The target is a bacterial cyclase/dehydrase.

Target sequence: MRIEAPVERCFDLARCVEVHLLGTERTGEEAVGGVVTGLIGAGEWVRWRAKHLGVRQELTSRITGFERPAYFQDTMEEGAFRFMQHDHFFRTLADGATEMRDRFCFSAPVPVVGWIVERVFLRGYMERFLLRRNEILKEVAEGDGWRAVLGDRTALG

Starting nanobody, numbered sequentially along the chain: QLQLVESGGGLVQPGGSLRLSCEASGFTFGDYDDYWYRQAPGKQRELVAFITNDGNIYYADSVKGRFTISRDNAKNTVYLQMNSLRPEDTAIYYCAKIVYESLVTDFYWGKGTPVTVSS

All structures and binding effects described here are computed predictions, not experimental measurements.

## Round 1: positions 106 and 107

The binder's CDR3 loop receives tyrosine in place of Asp106 and tryptophan in place of Phe107. The variant scores below the starting design.

Asp106 forms salt bridges with the target's helical Arg119 and Arg123, while Phe107 rests against target Phe83, Gln85 and Cys105. The variant cannot be placed reliably on the target. Losing the negative charge is a plausible cause, though added bulk may also matter.

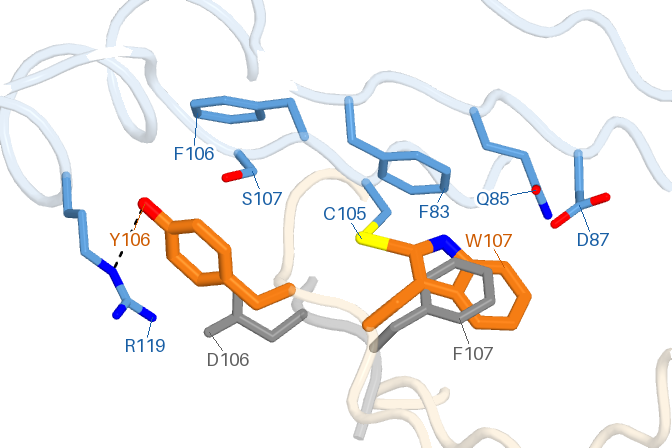
Tyr106 and Trp107 near target Phe83 and Arg119, with old side chains gray, new ones orange and target residues blue. Only one of the repeated predictions is pictured each time, with dashes for its possible hydrogen bonds; some don't hold up in repeat predictions, and the text doesn't count them.

## Round 2: positions 100 and 104

Arginine in place of Tyr100 and isoleucine in place of Val104, both in CDR3, are together predicted to be damaging.

Tyr100 lies against target Arg101, and Val104 nestles among target Phe106, Arg123 and Glu127. No dependable binding geometry emerges for the variant. Arginine might repel Arg101, or isoleucine might crowd the valine's site.

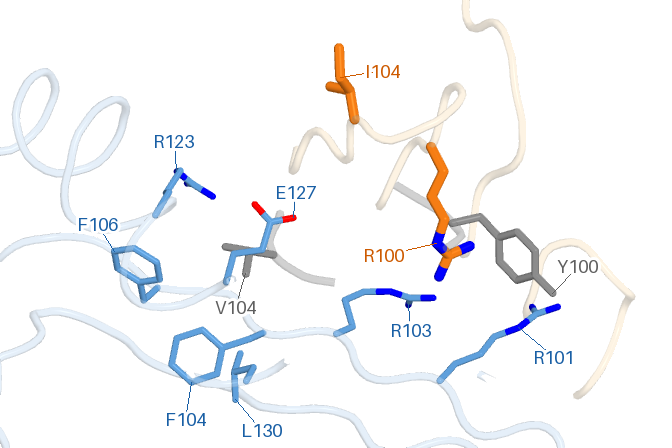
Arg100 and Ile104 overlaid on the earlier pose, near target Arg101, Phe106 and Arg123.

## Round 3: positions 104 and 106

With glutamine in place of Val104 and tryptophan in place of Asp106, the binder scores below the running best, still the starting design.

The new contacts are uncertain. Chemically, the pair puts a polar amide beside target Phe106 and removes the partner of target Arg119 and Arg123, and either could be costly.

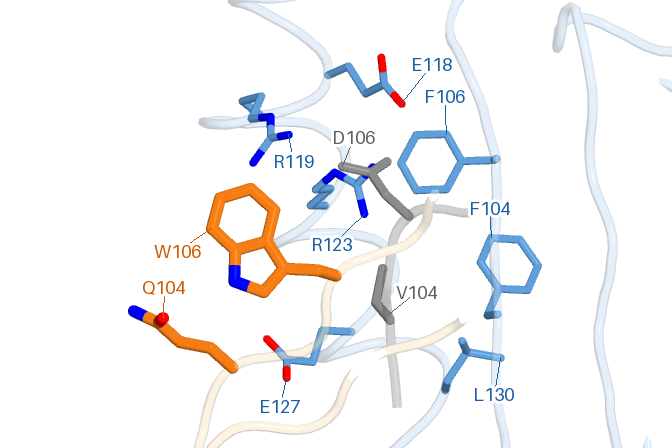
Gln104 and Trp106 overlaid on the earlier pose, near target Phe106, Arg119 and Arg123.

## Round 4: positions 98 and 103

CDR3 takes tryptophan in place of Ile98 and isoleucine in place of Leu103, a combination predicted to be damaging.

Ile98 touches target Arg103 and Cys105. Leu103 reaches the target's helical Glu127, Leu130 and Leu131 while pairing its backbone with target Phe104. The variant has no clear placement, but tryptophan may be too large, or isoleucine's branch near the backbone may fit poorly.

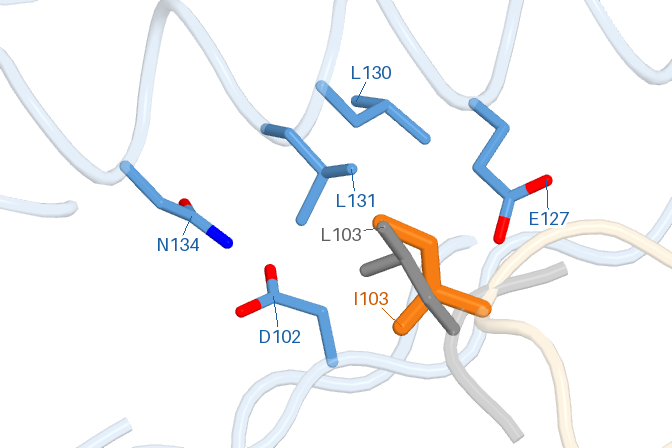
Ile103 near target Asp102, Glu127, Leu130 and Leu131.

## Round 5: position 56

Methionine in place of Asn56, in CDR2, scores above the running best and is carried forward.

Asparagine makes no lasting contact, whereas methionine reaches target Ala70, Tyr71 and Phe89. Its flexible, nonpolar side chain probably suits these aromatic rings, and as the only substitution it earns the credit.

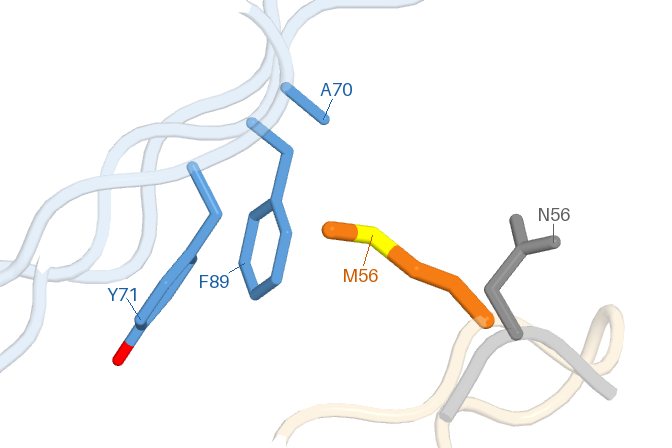
Met56 near target Ala70, Tyr71 and Phe89.

## Round 6: positions 100 and 104

Combining glutamate in place of Tyr100 with leucine in place of Val104 is predicted to be damaging.

Tyr100 only grazes target Arg101 and Arg103 here, and glutamate engages neither despite its complementary charge. Leucine trades target Phe106 for Met126. Elsewhere, binder Tyr35 loses its hydrogen bond to target Asp87, and binder Thr52 and Ile98 lose packing, suggesting a disturbance beyond the loop.

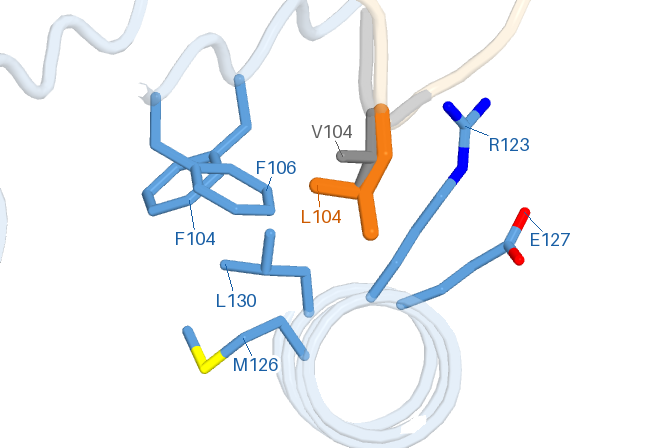
Leu104 near target Phe106, Arg123, Met126 and Glu127.

## Round 7: positions 50 and 105

This variant has isoleucine in place of Phe50 in CDR2 and serine in place of Thr105 in CDR3. It scores above the running best, and both substitutions stay.

Position 50 keeps target Tyr71 but releases Phe89. Serine preserves the backbone hydrogen bond with target Phe104 while giving up packing against Arg103. Binder Tyr35 gains packing against target Asp87, and binder Val104 loses it against target Phe104. Smaller side chains may ease the fit, but the contacts offer no clear explanation.

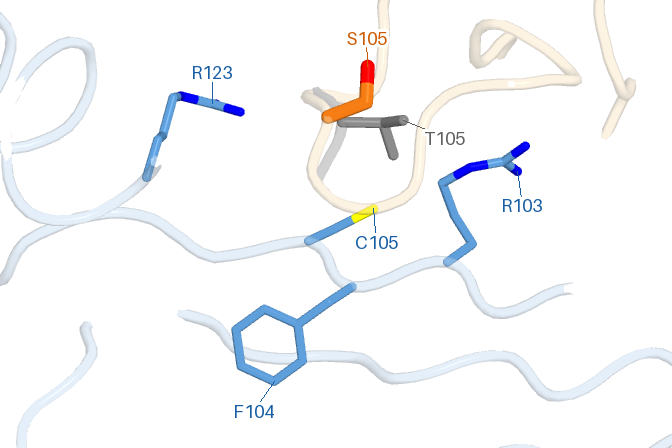
Ser105 near target Arg103, Phe104 and Cys105.

## Round 8: positions 102 and 106

Aspartate in place of Ser102 and tryptophan in place of Asp106, both in CDR3, score far below the running best.

Asp102 keeps serine's backbone hydrogen bond to target Arg103 and adds a salt bridge to Arg123. Trp106 leans on target Phe106, Glu118 and Arg119, but the salt bridges from position 106 are gone. Apparently neither packing nor a relocated charge makes up for them.

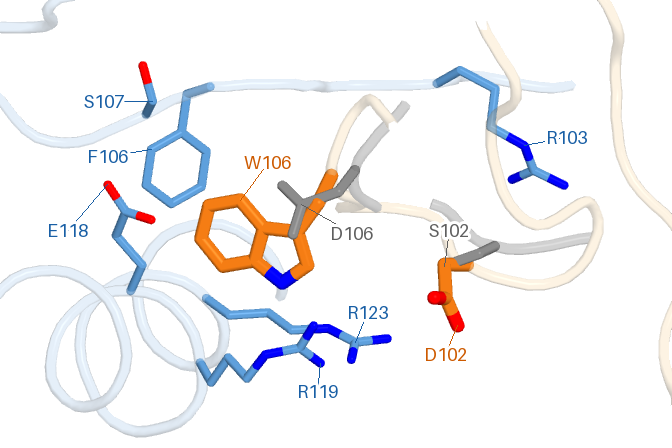
Asp102 and Trp106 near target Arg103, Arg119 and Arg123.

## Round 9: positions 33 and 99

Valine in place of Asp33 in CDR1, with aspartate in place of Val99 in CDR3, is predicted to be advantageous. Both join the running best.

Position 33 exchanges salt bridges with target Arg101 and Arg103 for contact with Phe89. Position 99, whose backbone previously hydrogen-bonds to target Arg103, now only brushes it. Binder Tyr58 and Tyr100 gain packing against target Phe66 and Phe89, respectively. Nonpolar contact may outweigh the lost charge pairs, though neither substitution can be credited alone.

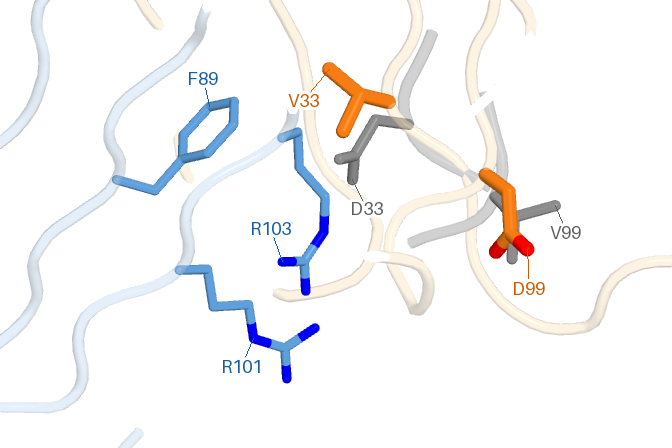
Val33 and Asp99 near target Phe89, Arg101 and Arg103.

## Round 10: positions 54 and 98

Next come arginine in place of Asp54 in CDR2 and arginine in place of Ile98. The pair is predicted to be severely damaging.

Asp54 forms a salt bridge with target Arg91, close to Glu99, and Ile98 sits against target Arg103 and Cys105. The variant's geometry is unresolved, but each new arginine could face repulsion from a target arginine.

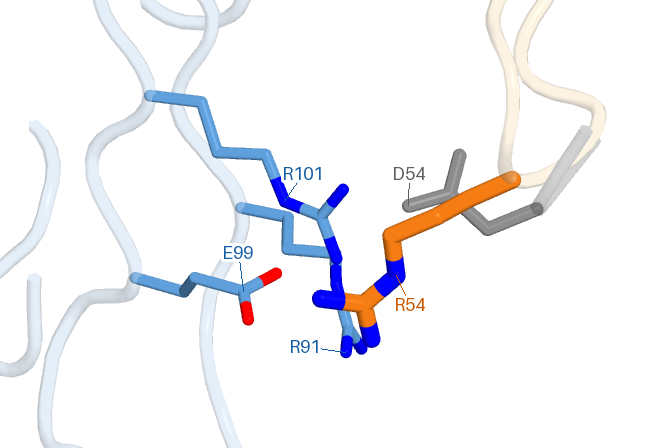
Arg54 overlaid on the earlier pose, near target Arg91, Glu99 and Arg101.

## Round 11: positions 100 and 105

With arginine in place of Tyr100 and threonine in place of Ser105, the design scores far below the running best.

Arg100 still touches target Phe89 and Arg101, but brings like charges together and lacks tyrosine's backbone hydrogen bond to target Arg103. Threonine regains packing against Arg103. Binder Asp31 gains a salt bridge to target Arg101, while binder Tyr58 loses a hydrogen bond and Ile98 some packing. Repulsion at position 100 would also fit round 2, although neither round isolates it.

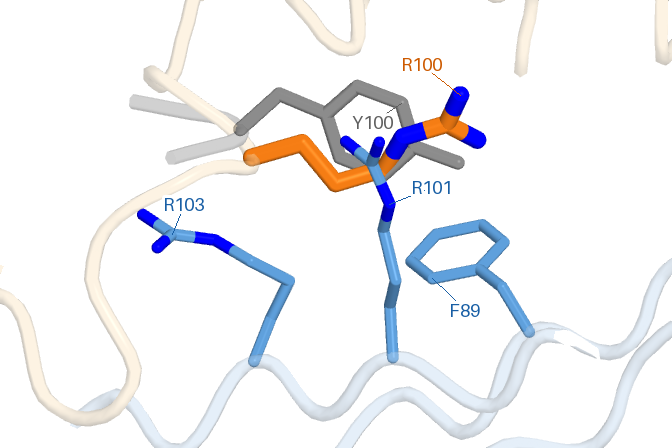
Arg100 near target Phe89, Arg101 and Arg103.

## Round 12: position 54

On its own, glutamate in place of Asp54 is predicted to be severely damaging.

The charge is unchanged, yet no reliable complex results. The site between target Arg91 and Glu99 may be sensitive to length: an extra methylene could misalign the salt bridge or push the carboxylate toward Glu99.

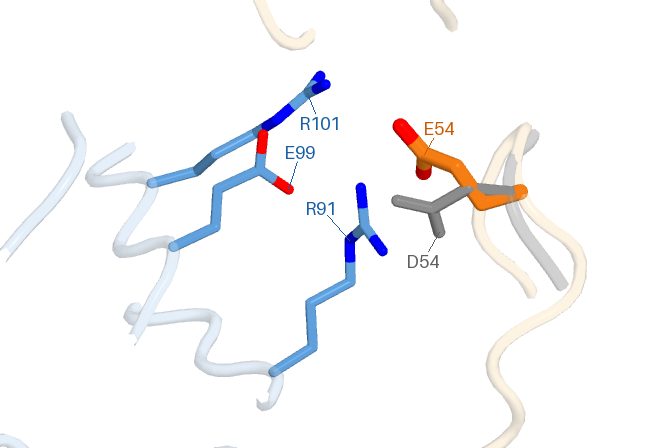
Glu54 overlaid on the earlier pose, near target Arg91 and Glu99.

## Round 13: positions 104 and 105

Proline in place of Val104, together with arginine in place of Ser105, scores far below the running best.

The binder shifts, and proline leaves the valine's site for target Trp115. Arg105 forms a salt bridge with target Glu127 but approaches the positive Arg123. It still hydrogen-bonds to target Phe104, though no longer backbone to backbone. New contacts appear elsewhere, but binder Val33, Met56 and Tyr100 lose aromatic partners. Proline's rigid backbone may disrupt the loop's pairing with the target strand.

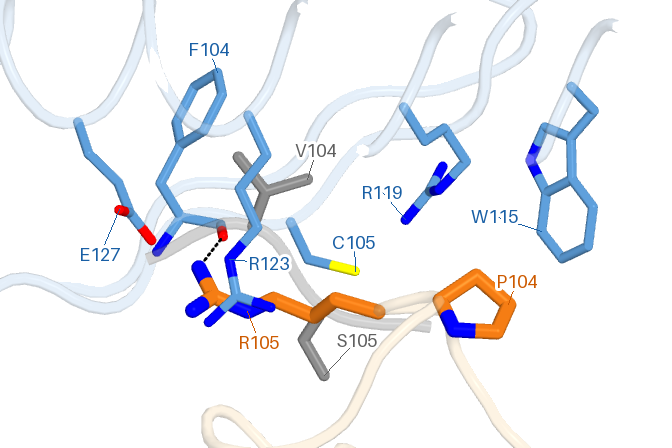
Pro104 and Arg105 near target Phe104, Trp115 and Glu127, with the old binder overlaid on the new pose.

## Round 14: position 107

Leucine in place of Phe107 is predicted to be tolerated, scoring about level with the running best, which keeps phenylalanine.

Leucine retains target Phe83 and Cys105 but not Gln85. Binder Trp109 now meets Phe83, while binder Tyr58 loses its hydrogen bond to target Phe66. A smaller hydrophobic side chain seems sufficient here.

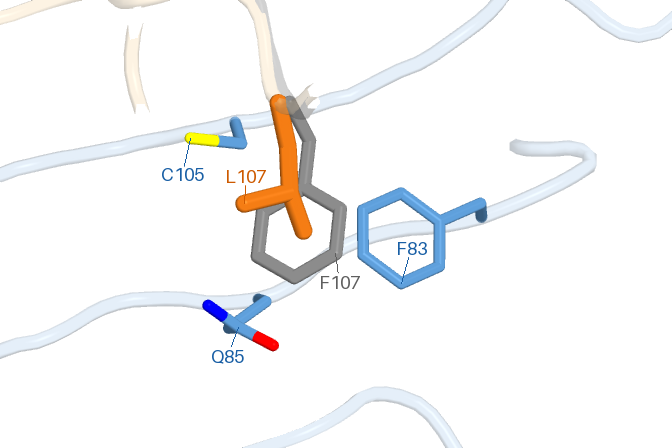
Leu107 near target Phe83, Gln85 and Cys105.

## Round 15: positions 31 and 104

The binder takes tyrosine in place of Asp31 in CDR1 and glutamate in place of Val104. It scores far below the running best.

Asp31 has no consistent partner, whereas Val104 lies beside target Phe106 and Glu127. The variant's contacts cannot be assigned, but burying a carboxylate near another acid is a likely penalty.

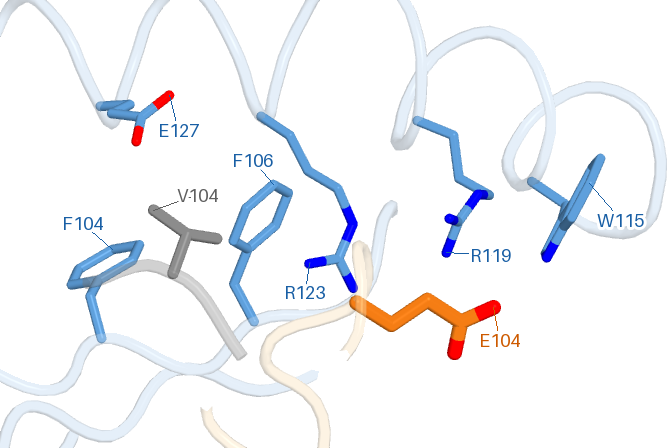
Glu104 overlaid on the earlier pose, near target Phe106, Arg123 and Glu127.

## Round 16: positions 58 and 101

Histidine in place of Tyr58 in CDR2 and tryptophan in place of Glu101 in CDR3 are jointly predicted to be severely damaging.

Tyr58 covers target Gly65, Phe66, Glu67 and Tyr71 and hydrogen-bonds to the Phe66 backbone. Glu101 hardly reaches target Arg103. With no trustworthy structure for the variant, losing tyrosine's ring and hydroxyl is a tentative explanation, and tryptophan's bulk may contribute.

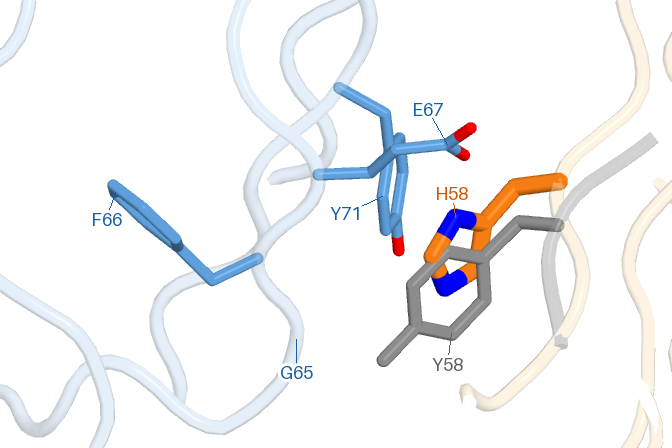
His58 near target Gly65, Phe66, Glu67 and Tyr71.

## What the predictions favor

The best design comes from round 9 and scores far above the start. It carries Val33, Ile50, Met56, Asp99 and Ser105.

Final sequence: QLQLVESGGGLVQPGGSLRLSCEASGFTFGDYVDYWYRQAPGKQRELVAIITNDGMIYYADSVKGRFTISRDNAKNTVYLQMNSLRPEDTAIYYCAKIDYESLVSDFYWGKGTPVTVSS

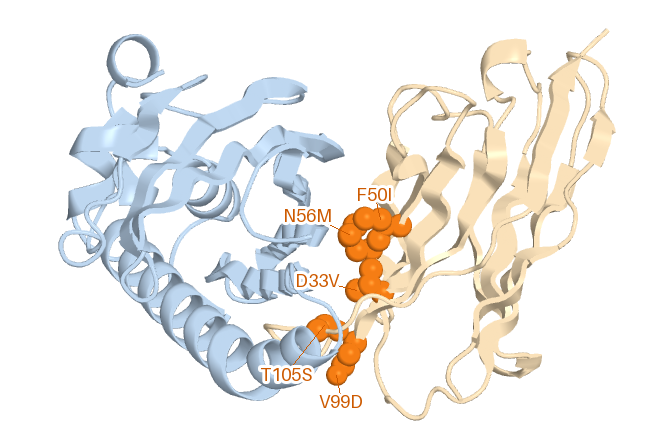
The final complex, with the target pale blue, the binder pale orange and side chains that differ from the start as orange spheres.

The predictions favor a CDR3 whose backbone at positions 103 and 105 pairs with target Phe104. Around that pairing, they favor leucine at 103 against the helix, compact valine at 104, aspartate at 106 facing target Arg119 and Arg123, and phenylalanine or leucine at 107.

Across the target's strands, they favor nonpolar coverage of Tyr71 and Phe89, shared among binder Val33, Leu47, Ile50, Met56, Tyr58 and Tyr100, with Ile98 against target Cys105. Polar contacts come from binder Tyr35 to target Asp87, binder Tyr37 to target Gln73 and Gln85, and the binder's short Asp54 to target Arg91.

They disfavor lengthening Asp54. On the less direct evidence of paired substitutions, they also disfavor removing Asp106 or Tyr58, placing arginine at 54, 98 or 100 near the target's own arginines, and putting a larger residue, a polar one or proline at 104.